# Fitting a nanobody to the helical face of a RelE/StbE toxin

This site posed a problem of mixed chemistry: its helices presented isoleucines and a methionine among lysines, glutamates and an arginine, so a binder had to accommodate greasy and charged groups side by side. The target was a bacterial mRNA interferase toxin of the RelE/StbE family, from a type II toxin-antitoxin system.

Target sequence: MWQVLFTEKSEQEIKSSIKKGDISEDDMRVISIWIKQVKKHGPESLGQNSNWNDHALDRQWSGHRASNYSFNGRIIYRVDGKKIIVKVVRITPDHDYS

Starting nanobody: QVQLQESGGGSVQPGGSLTLSCAASGYTDDIIVVGWFRQAPGKENEGVAAIWELGGYITYADSVKGRFTISRDNAKDTVYLRMNSLKPEDTAIYYCASLSYDPDEQKEYDYWGQGTQVTVSS

All structures and binding outcomes here were predicted by computer, and none came from an assay. Numbering runs sequentially along each chain rather than following an antibody scheme.

Initially, the binder's CDR1 lay near target Ser32 to Lys40, CDR2 covered a patch around Met28, and CDR3 reached from Arg29 to Lys40. Each candidate was compared with its parent, the best design up to that point.

## L54G and Y101A

With L54G and Y101A, the modelled interaction got weaker. In CDR2, Leu54 had rested against target Met28 and Ile31, while CDR3's Tyr101 had lain along target Ile33, Lys36, Gln37 and Lys40. The small replacements only grazed the surface and the binder shifted, probably for want of that packing. Neither was kept.

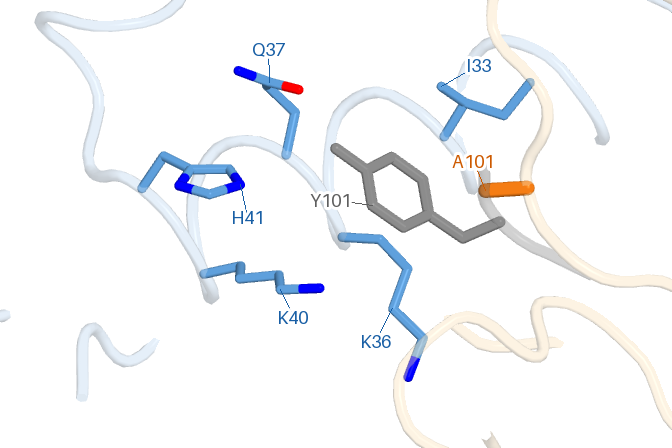
Y101A beside target Ile33, Lys36, Gln37 and Lys40, with the old side chain gray, the new one orange and target residues blue. These views use one predicted model apiece and draw its polar contacts as dashes; the text counts only contacts that most of the models share.

## I32V and W52Q

Pairing I32V with W52Q was far inferior by the score. Binder Ile32 in CDR1 had contacted target Ser32 and Ile33, and Trp52 in CDR2 had covered target Glu25, Met28 and Arg29. Both swaps removed nonpolar surface, a plausible cause, but the candidate could not be placed reliably.

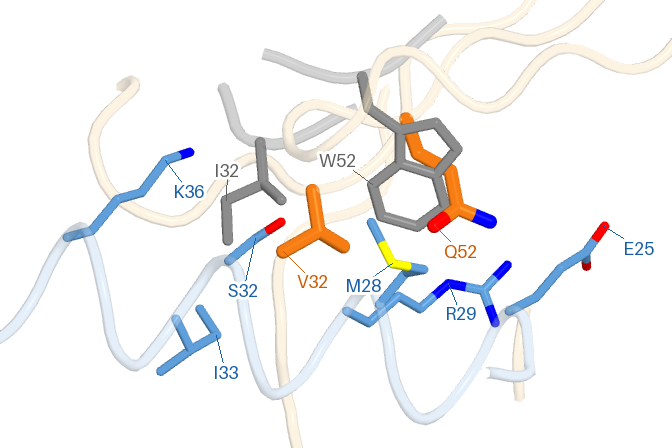
W52Q and I32V near target Glu25, Met28, Arg29, Ser32 and Ile33.

## L54F and Y101F

L54F with Y101F strengthened the modelled interaction, and both were carried forward. Binder Phe54 kept leucine's contacts with target Met28 and Ile31 and added Phe6, Ser32 and Ile35. Binder Phe101 preserved tyrosine's packing but lost its hydrogen bond to target Gln37. Fuller coverage of the hydrophobic patch seemed the likelier benefit, although the swaps were not separated.

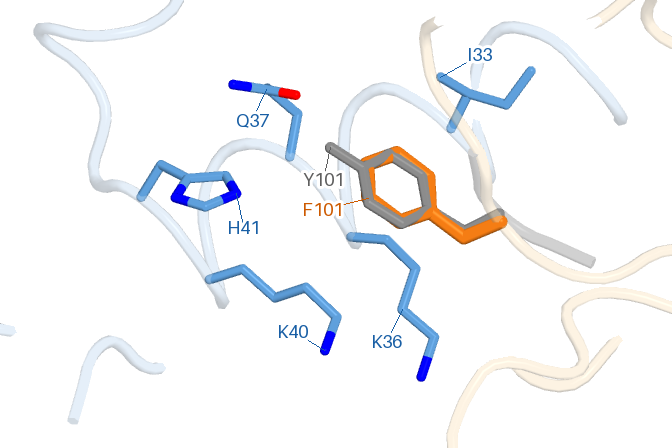
Y101F against target Ile33, Lys36, Gln37 and Lys40.

## D29V and W52H

D29V and W52H left predicted binding about level, so the parent stayed. Binder position 29 bonded to target Lys36 through its backbone, which valine could also do. Histidine traded target Met28 and Arg29 for Glu25. Elsewhere, a new salt bridge from binder Glu53 to target Lys36 may have offset one lost at target Lys40.

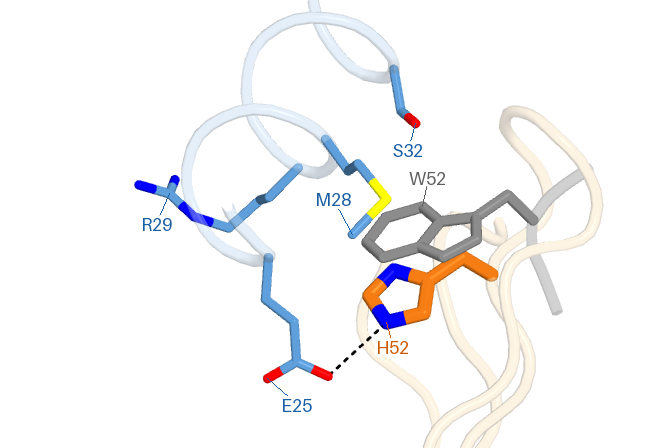
W52H beside target Glu25, Met28 and Arg29.

## D30S

The single swap D30S was expected to help and entered the parent. It removed a CDR1 salt bridge to target Lys40, leaving a serine that just brushed Lys36. Binder Phe101 also lost some packing, but Pro103 in CDR3 now met target Lys40 and made a backbone hydrogen bond to His41. Releasing the lysine may have let CDR3 settle better.

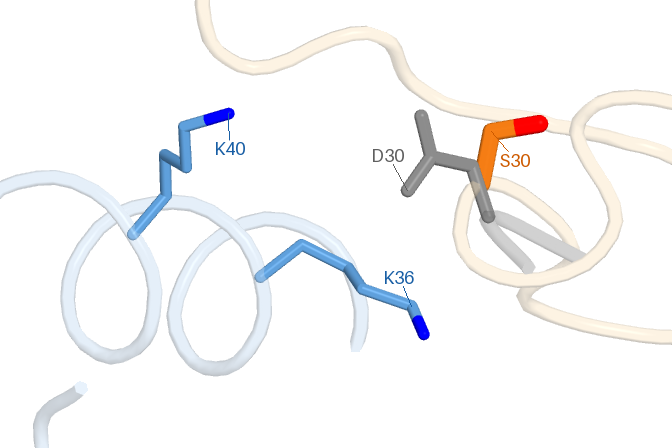
D30S near target Lys36 and Lys40.

## W52S and D104E

The modelled interaction became much weaker with W52S and D104E. Serine could not span target Glu25, Met28 and Arg29 as the indole had. In CDR3, Glu104 retained aspartate's salt bridge to target Lys40 but lost its hydrogen bond to His41. Either loss could have contributed.

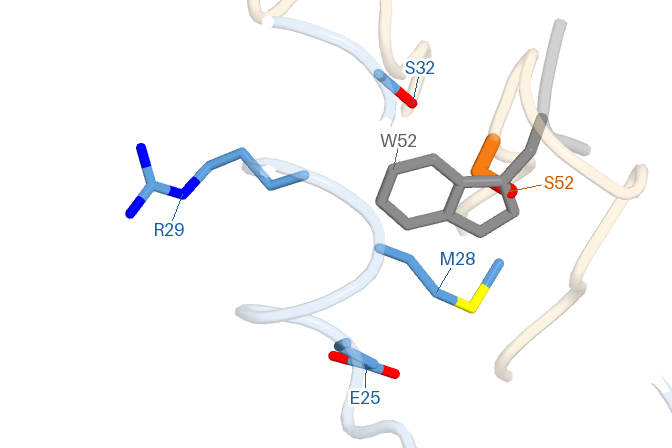
W52S facing target Glu25, Met28 and Arg29.

## F54L

Alone, F54L scored about the same, and the parent kept phenylalanine. Leucine held on to target Met28 and Ile31 while giving up Phe6, Ile14 and Ile35, and binder Gln106 gained a hydrogen bond to target Gln37. The ring's extra reach appeared dispensable in this background.

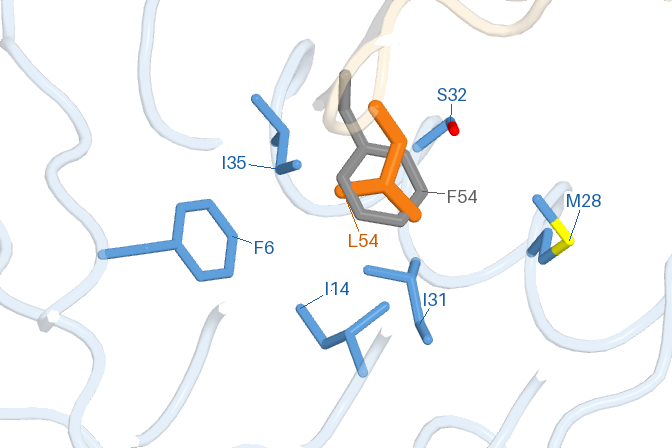
F54L among target Phe6, Ile14, Met28, Ile31 and Ile35.

## L99S

L99S was expected to hurt badly. Leu99 in CDR3 had leaned on target Arg29, and serine hydrogen-bonded to it instead. Binder Thr59 also lost its hydrogen bond to target Glu25, and binder Glu108 approached the like-charged target Asp26. Arginine's long side chain offers a packing surface, which leucine apparently used to better effect.

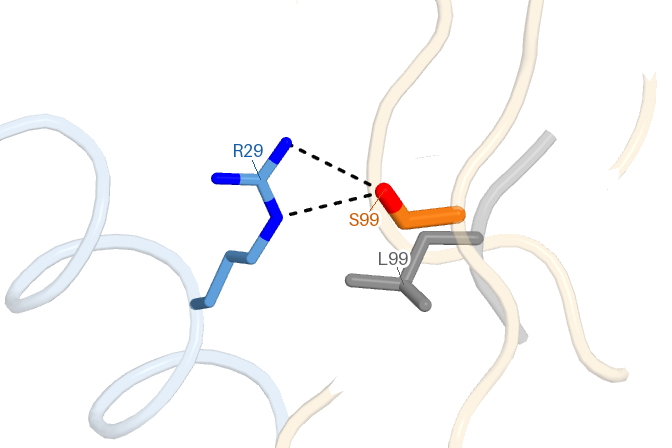
L99S next to target Arg29.

## S30N and F54L

Together, S30N and F54L were far inferior by the score. Binder Asn30 only skimmed target Lys36 and Lys40, while Leu54 again reached just target Met28 and Ile31. Since F54L alone had changed little, the contacts did not explain so large a drop.

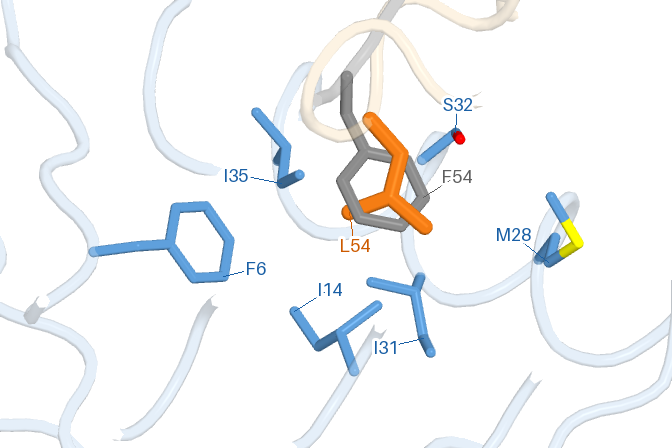
F54L with target Phe6, Met28, Ile31 and Ile35.

## L99M and P103A

L99M plus P103A greatly weakened the modelled interaction. Methionine lay against target Ser32, Ile33 and Lys36 instead of Arg29, and alanine lost proline's hold on target Lys40 and His41. The binder moved, taking its Trp52 off target Glu25 and Arg29, which suggested that one or both original residues helped set its orientation.

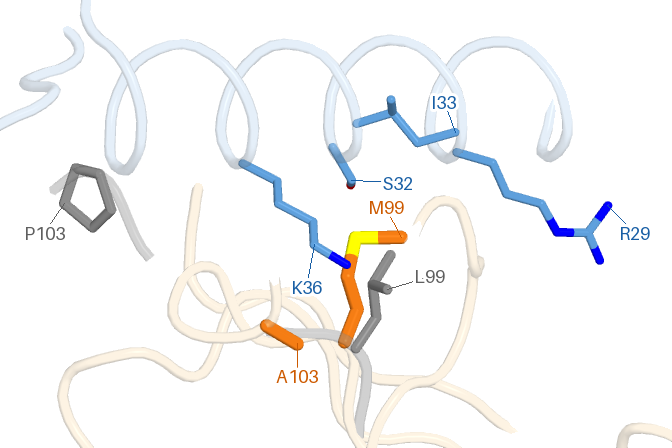
L99M and P103A near target Arg29, Ser32, Ile33 and Lys36, with the old binder overlaid on the new pose.

## S30N and F101Y

The candidate carrying S30N and F101Y was superior by the score and became the parent. Binder Asn30, like serine, made only glancing contact with target Lys36. Restored Tyr101 kept target Ile33 and Lys36 and added packing and a hydrogen bond at Gln37, which binder Pro103 now touched too. The hydroxyl offered a plausible explanation, though its effect was not isolated.

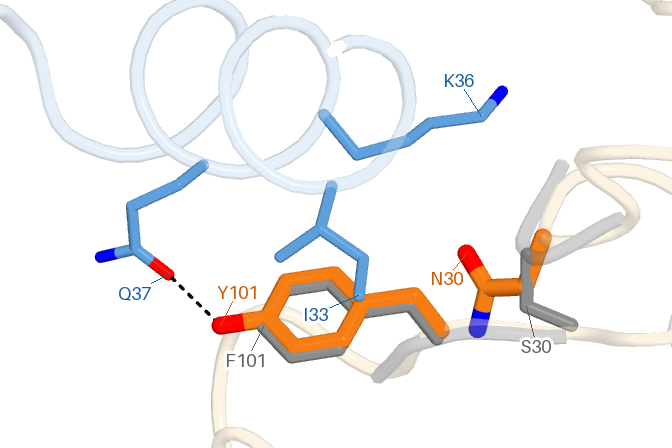
F101Y and S30N beside target Ile33, Lys36 and Gln37.

## F54Y and Y101R

Predicted binding fell sharply with F54Y and Y101R, and no dependable arrangement emerged. Judging from the parent, one swap brought a hydroxyl to the greasy patch around target Ile31, and the other put positive charge near target Lys36. Either could have been unfavorable.

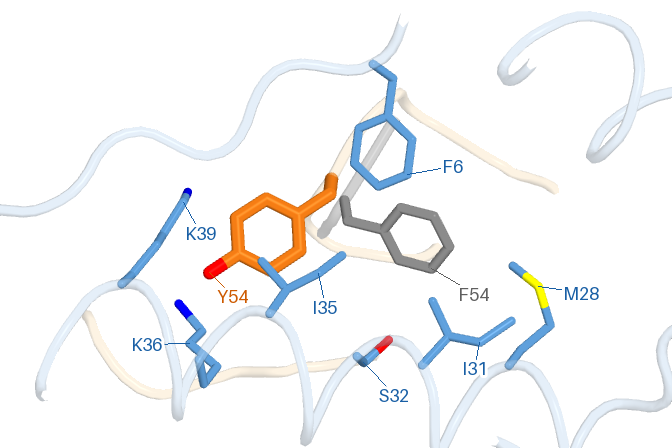
F54Y overlaid on the parent's pose, near target Phe6, Met28, Ile31 and Ile35.

## Y101I and P103Q

Y101I and P103Q were expected to hurt considerably. Isoleucine still contacted target Ile33 and Lys36 but lost Gln37, and glutamine kept none of proline's contacts with target Gln37, Lys40 and His41. The salt bridge from binder Asp104 to target Lys40 also disappeared, as though this stretch of CDR3 had loosened.

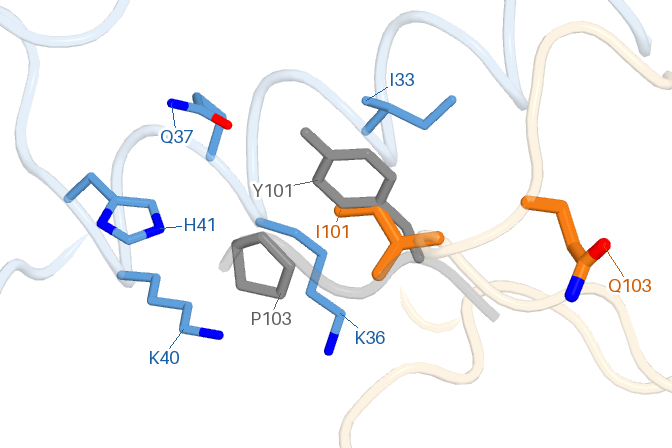
Y101I and P103Q along target Ile33, Lys36, Gln37, Lys40 and His41.

## L99R

L99R made the modelled interaction far weaker. Leucine's partner had been target Arg29, so the swap probably set two positive charges together. That remained an inference, because the resulting complex was too uncertain to read.

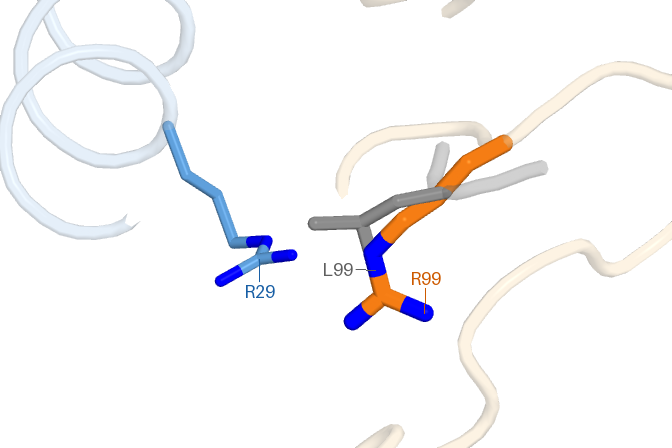
L99R beside target Arg29.

## D29L and F54Y

By the score, D29L with F54Y was greatly inferior. Binder Leu29 preserved the backbone hydrogen bond to target Lys36, but Tyr54 lost target Phe6, Met28, Ile31 and Ser32, keeping only Ile35. The cost of burying a hydroxyl would fit both Tyr54 candidates, although each carried a second swap.

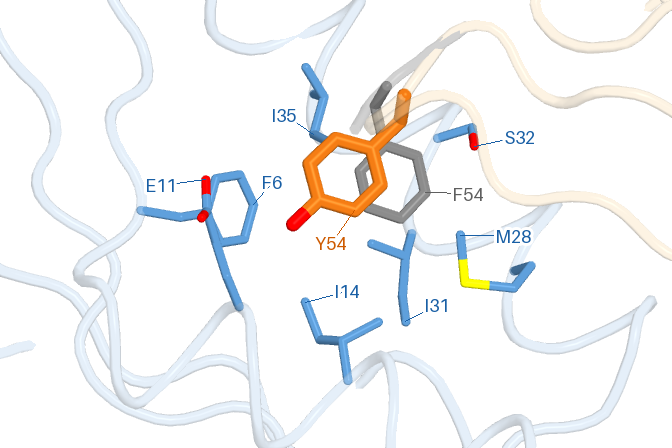
F54Y among target Phe6, Met28, Ile31, Ser32 and Ile35.

## F54L and Q106G

Combining F54L with Q106G weakened the modelled interaction. Leucine contacted only target Ile31, and glycine removed CDR3's Gln106 side chain, which had rested on target Gln37 and hydrogen-bonded to Gln48. The earlier tolerance of F54L pointed toward the glutamine's loss, though the parent had since changed.

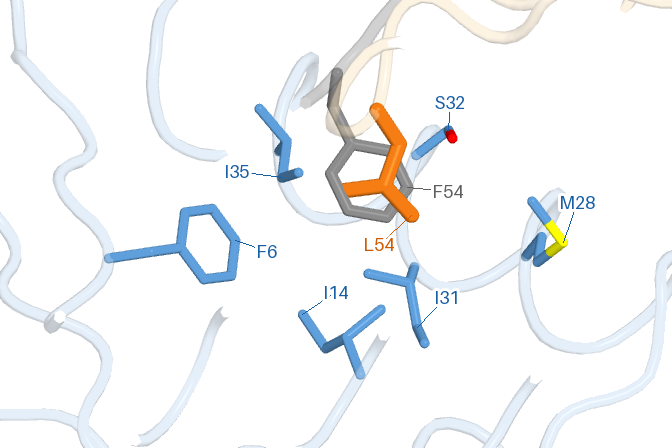
F54L near target Phe6, Met28, Ile31 and Ile35.

## F54L and G55L

F54L and G55L were expected neither to help nor to hurt, and were not kept. Binder Leu54 covered less than phenylalanine, while Leu55 reached target Glu11, Ile14 and Lys15, where glycine had made no lasting contact. However, binder Tyr57 lost that same isoleucine and lysine, so CDR2 seemed mostly to redistribute its packing.

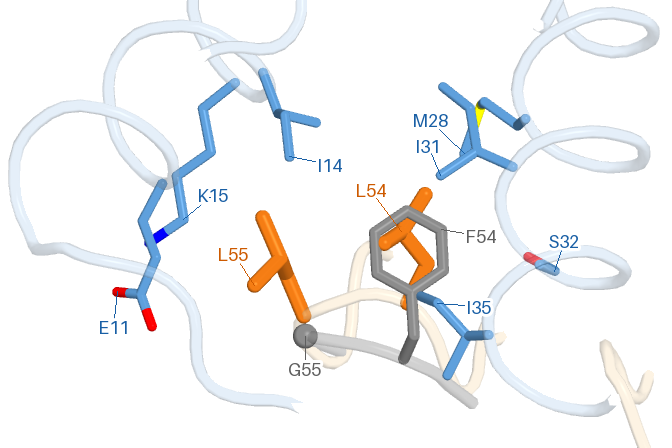
F54L and G55L beside target Glu11, Ile14, Lys15, Met28 and Ile31.

## Y57D

With Y57D, predicted binding became much weaker. Tyr57 in CDR2 had spread across target Ile14, Lys15, Ile18 and Met28 and hydrogen-bonded to the backbone of Glu11. A short, charged aspartate presumably could do neither job, and no trustworthy placement was found.

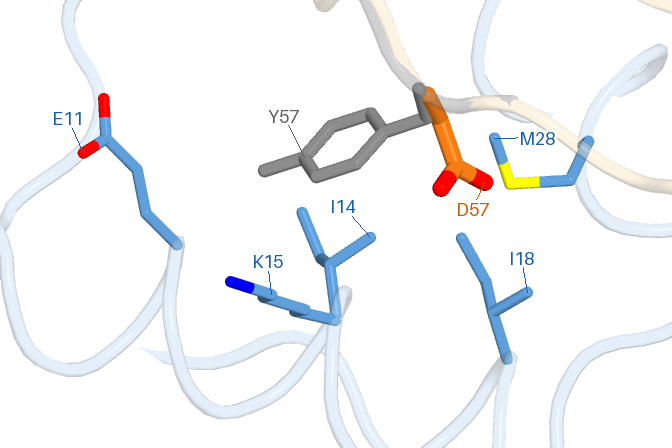
Y57D overlaid on the parent's pose, near target Glu11, Ile14, Lys15, Ile18 and Met28.

## F54L and I58T

F54L with I58T roughly tied the parent by the score and did not replace it. Leucine's packing narrowed to target Ile31. Ile58 in CDR2 had merely brushed target Ile18, so threonine probably gave up little by losing that touch.

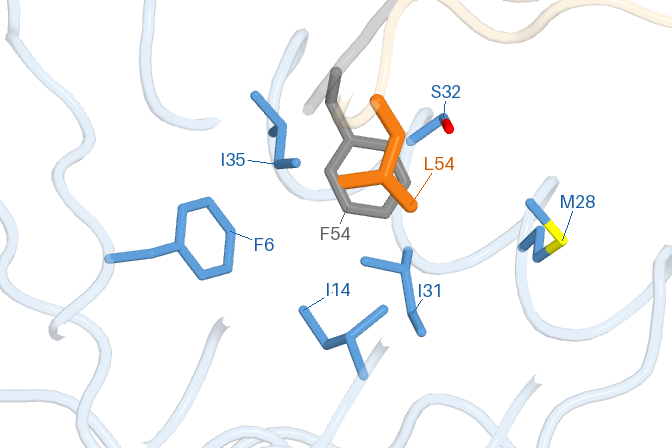
F54L facing target Phe6, Met28, Ile31 and Ile35.

## The final design: D30N and L54F

The best design was the candidate made by S30N and F101Y. Because binder Tyr101 had been restored, it differed from the start only by D30N and L54F. It was far superior to the start by the score, and its interface was predicted with confidence.

Final sequence: QVQLQESGGGSVQPGGSLTLSCAASGYTDNIIVVGWFRQAPGKENEGVAAIWEFGGYITYADSVKGRFTISRDNAKDTVYLRMNSLKPEDTAIYYCASLSYDPDEQKEYDYWGQGTQVTVSS

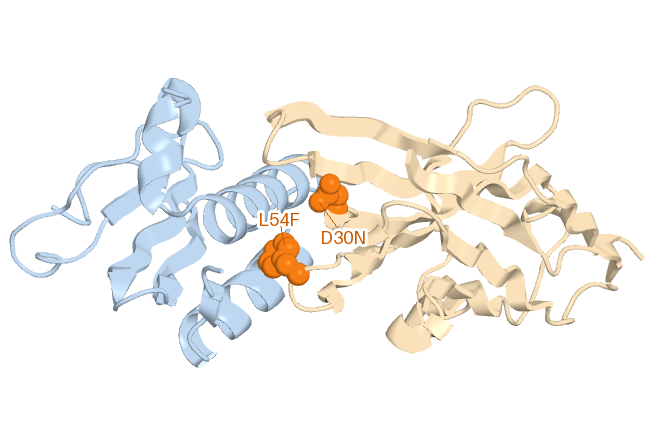
The whole final complex, with the target pale blue, the binder pale orange and side chains that differ from the start as orange spheres.

## What this target wanted

In CDR2, the predictions favored broad hydrophobic coverage: Tyr57 across target Ile14 and Ile18, Trp52 over target Met28 and Arg29, and Phe54 near target Ile31. Leucine often served about as well at binder position 54, and histidine was tolerated at 52 in one pairing.

In CDR3, they favored Leu99 against target Arg29, an aromatic residue at 101 along target Ile33 and Lys36, and Pro103, Asp104 and Gln106 engaging target Gln37, Lys40, His41 and Gln48. In CDR1, binder position 29 contributed through its backbone, and position 30 did better with a neutral polar side chain than with aspartate, despite the lost salt bridge.

The clearest things to avoid, by prediction, were serine or arginine at binder position 99 and aspartate at 57. Paired swaps also argued, less directly, against glycine or tyrosine at 54, removing the ring at 52 or 101, and replacing Pro103.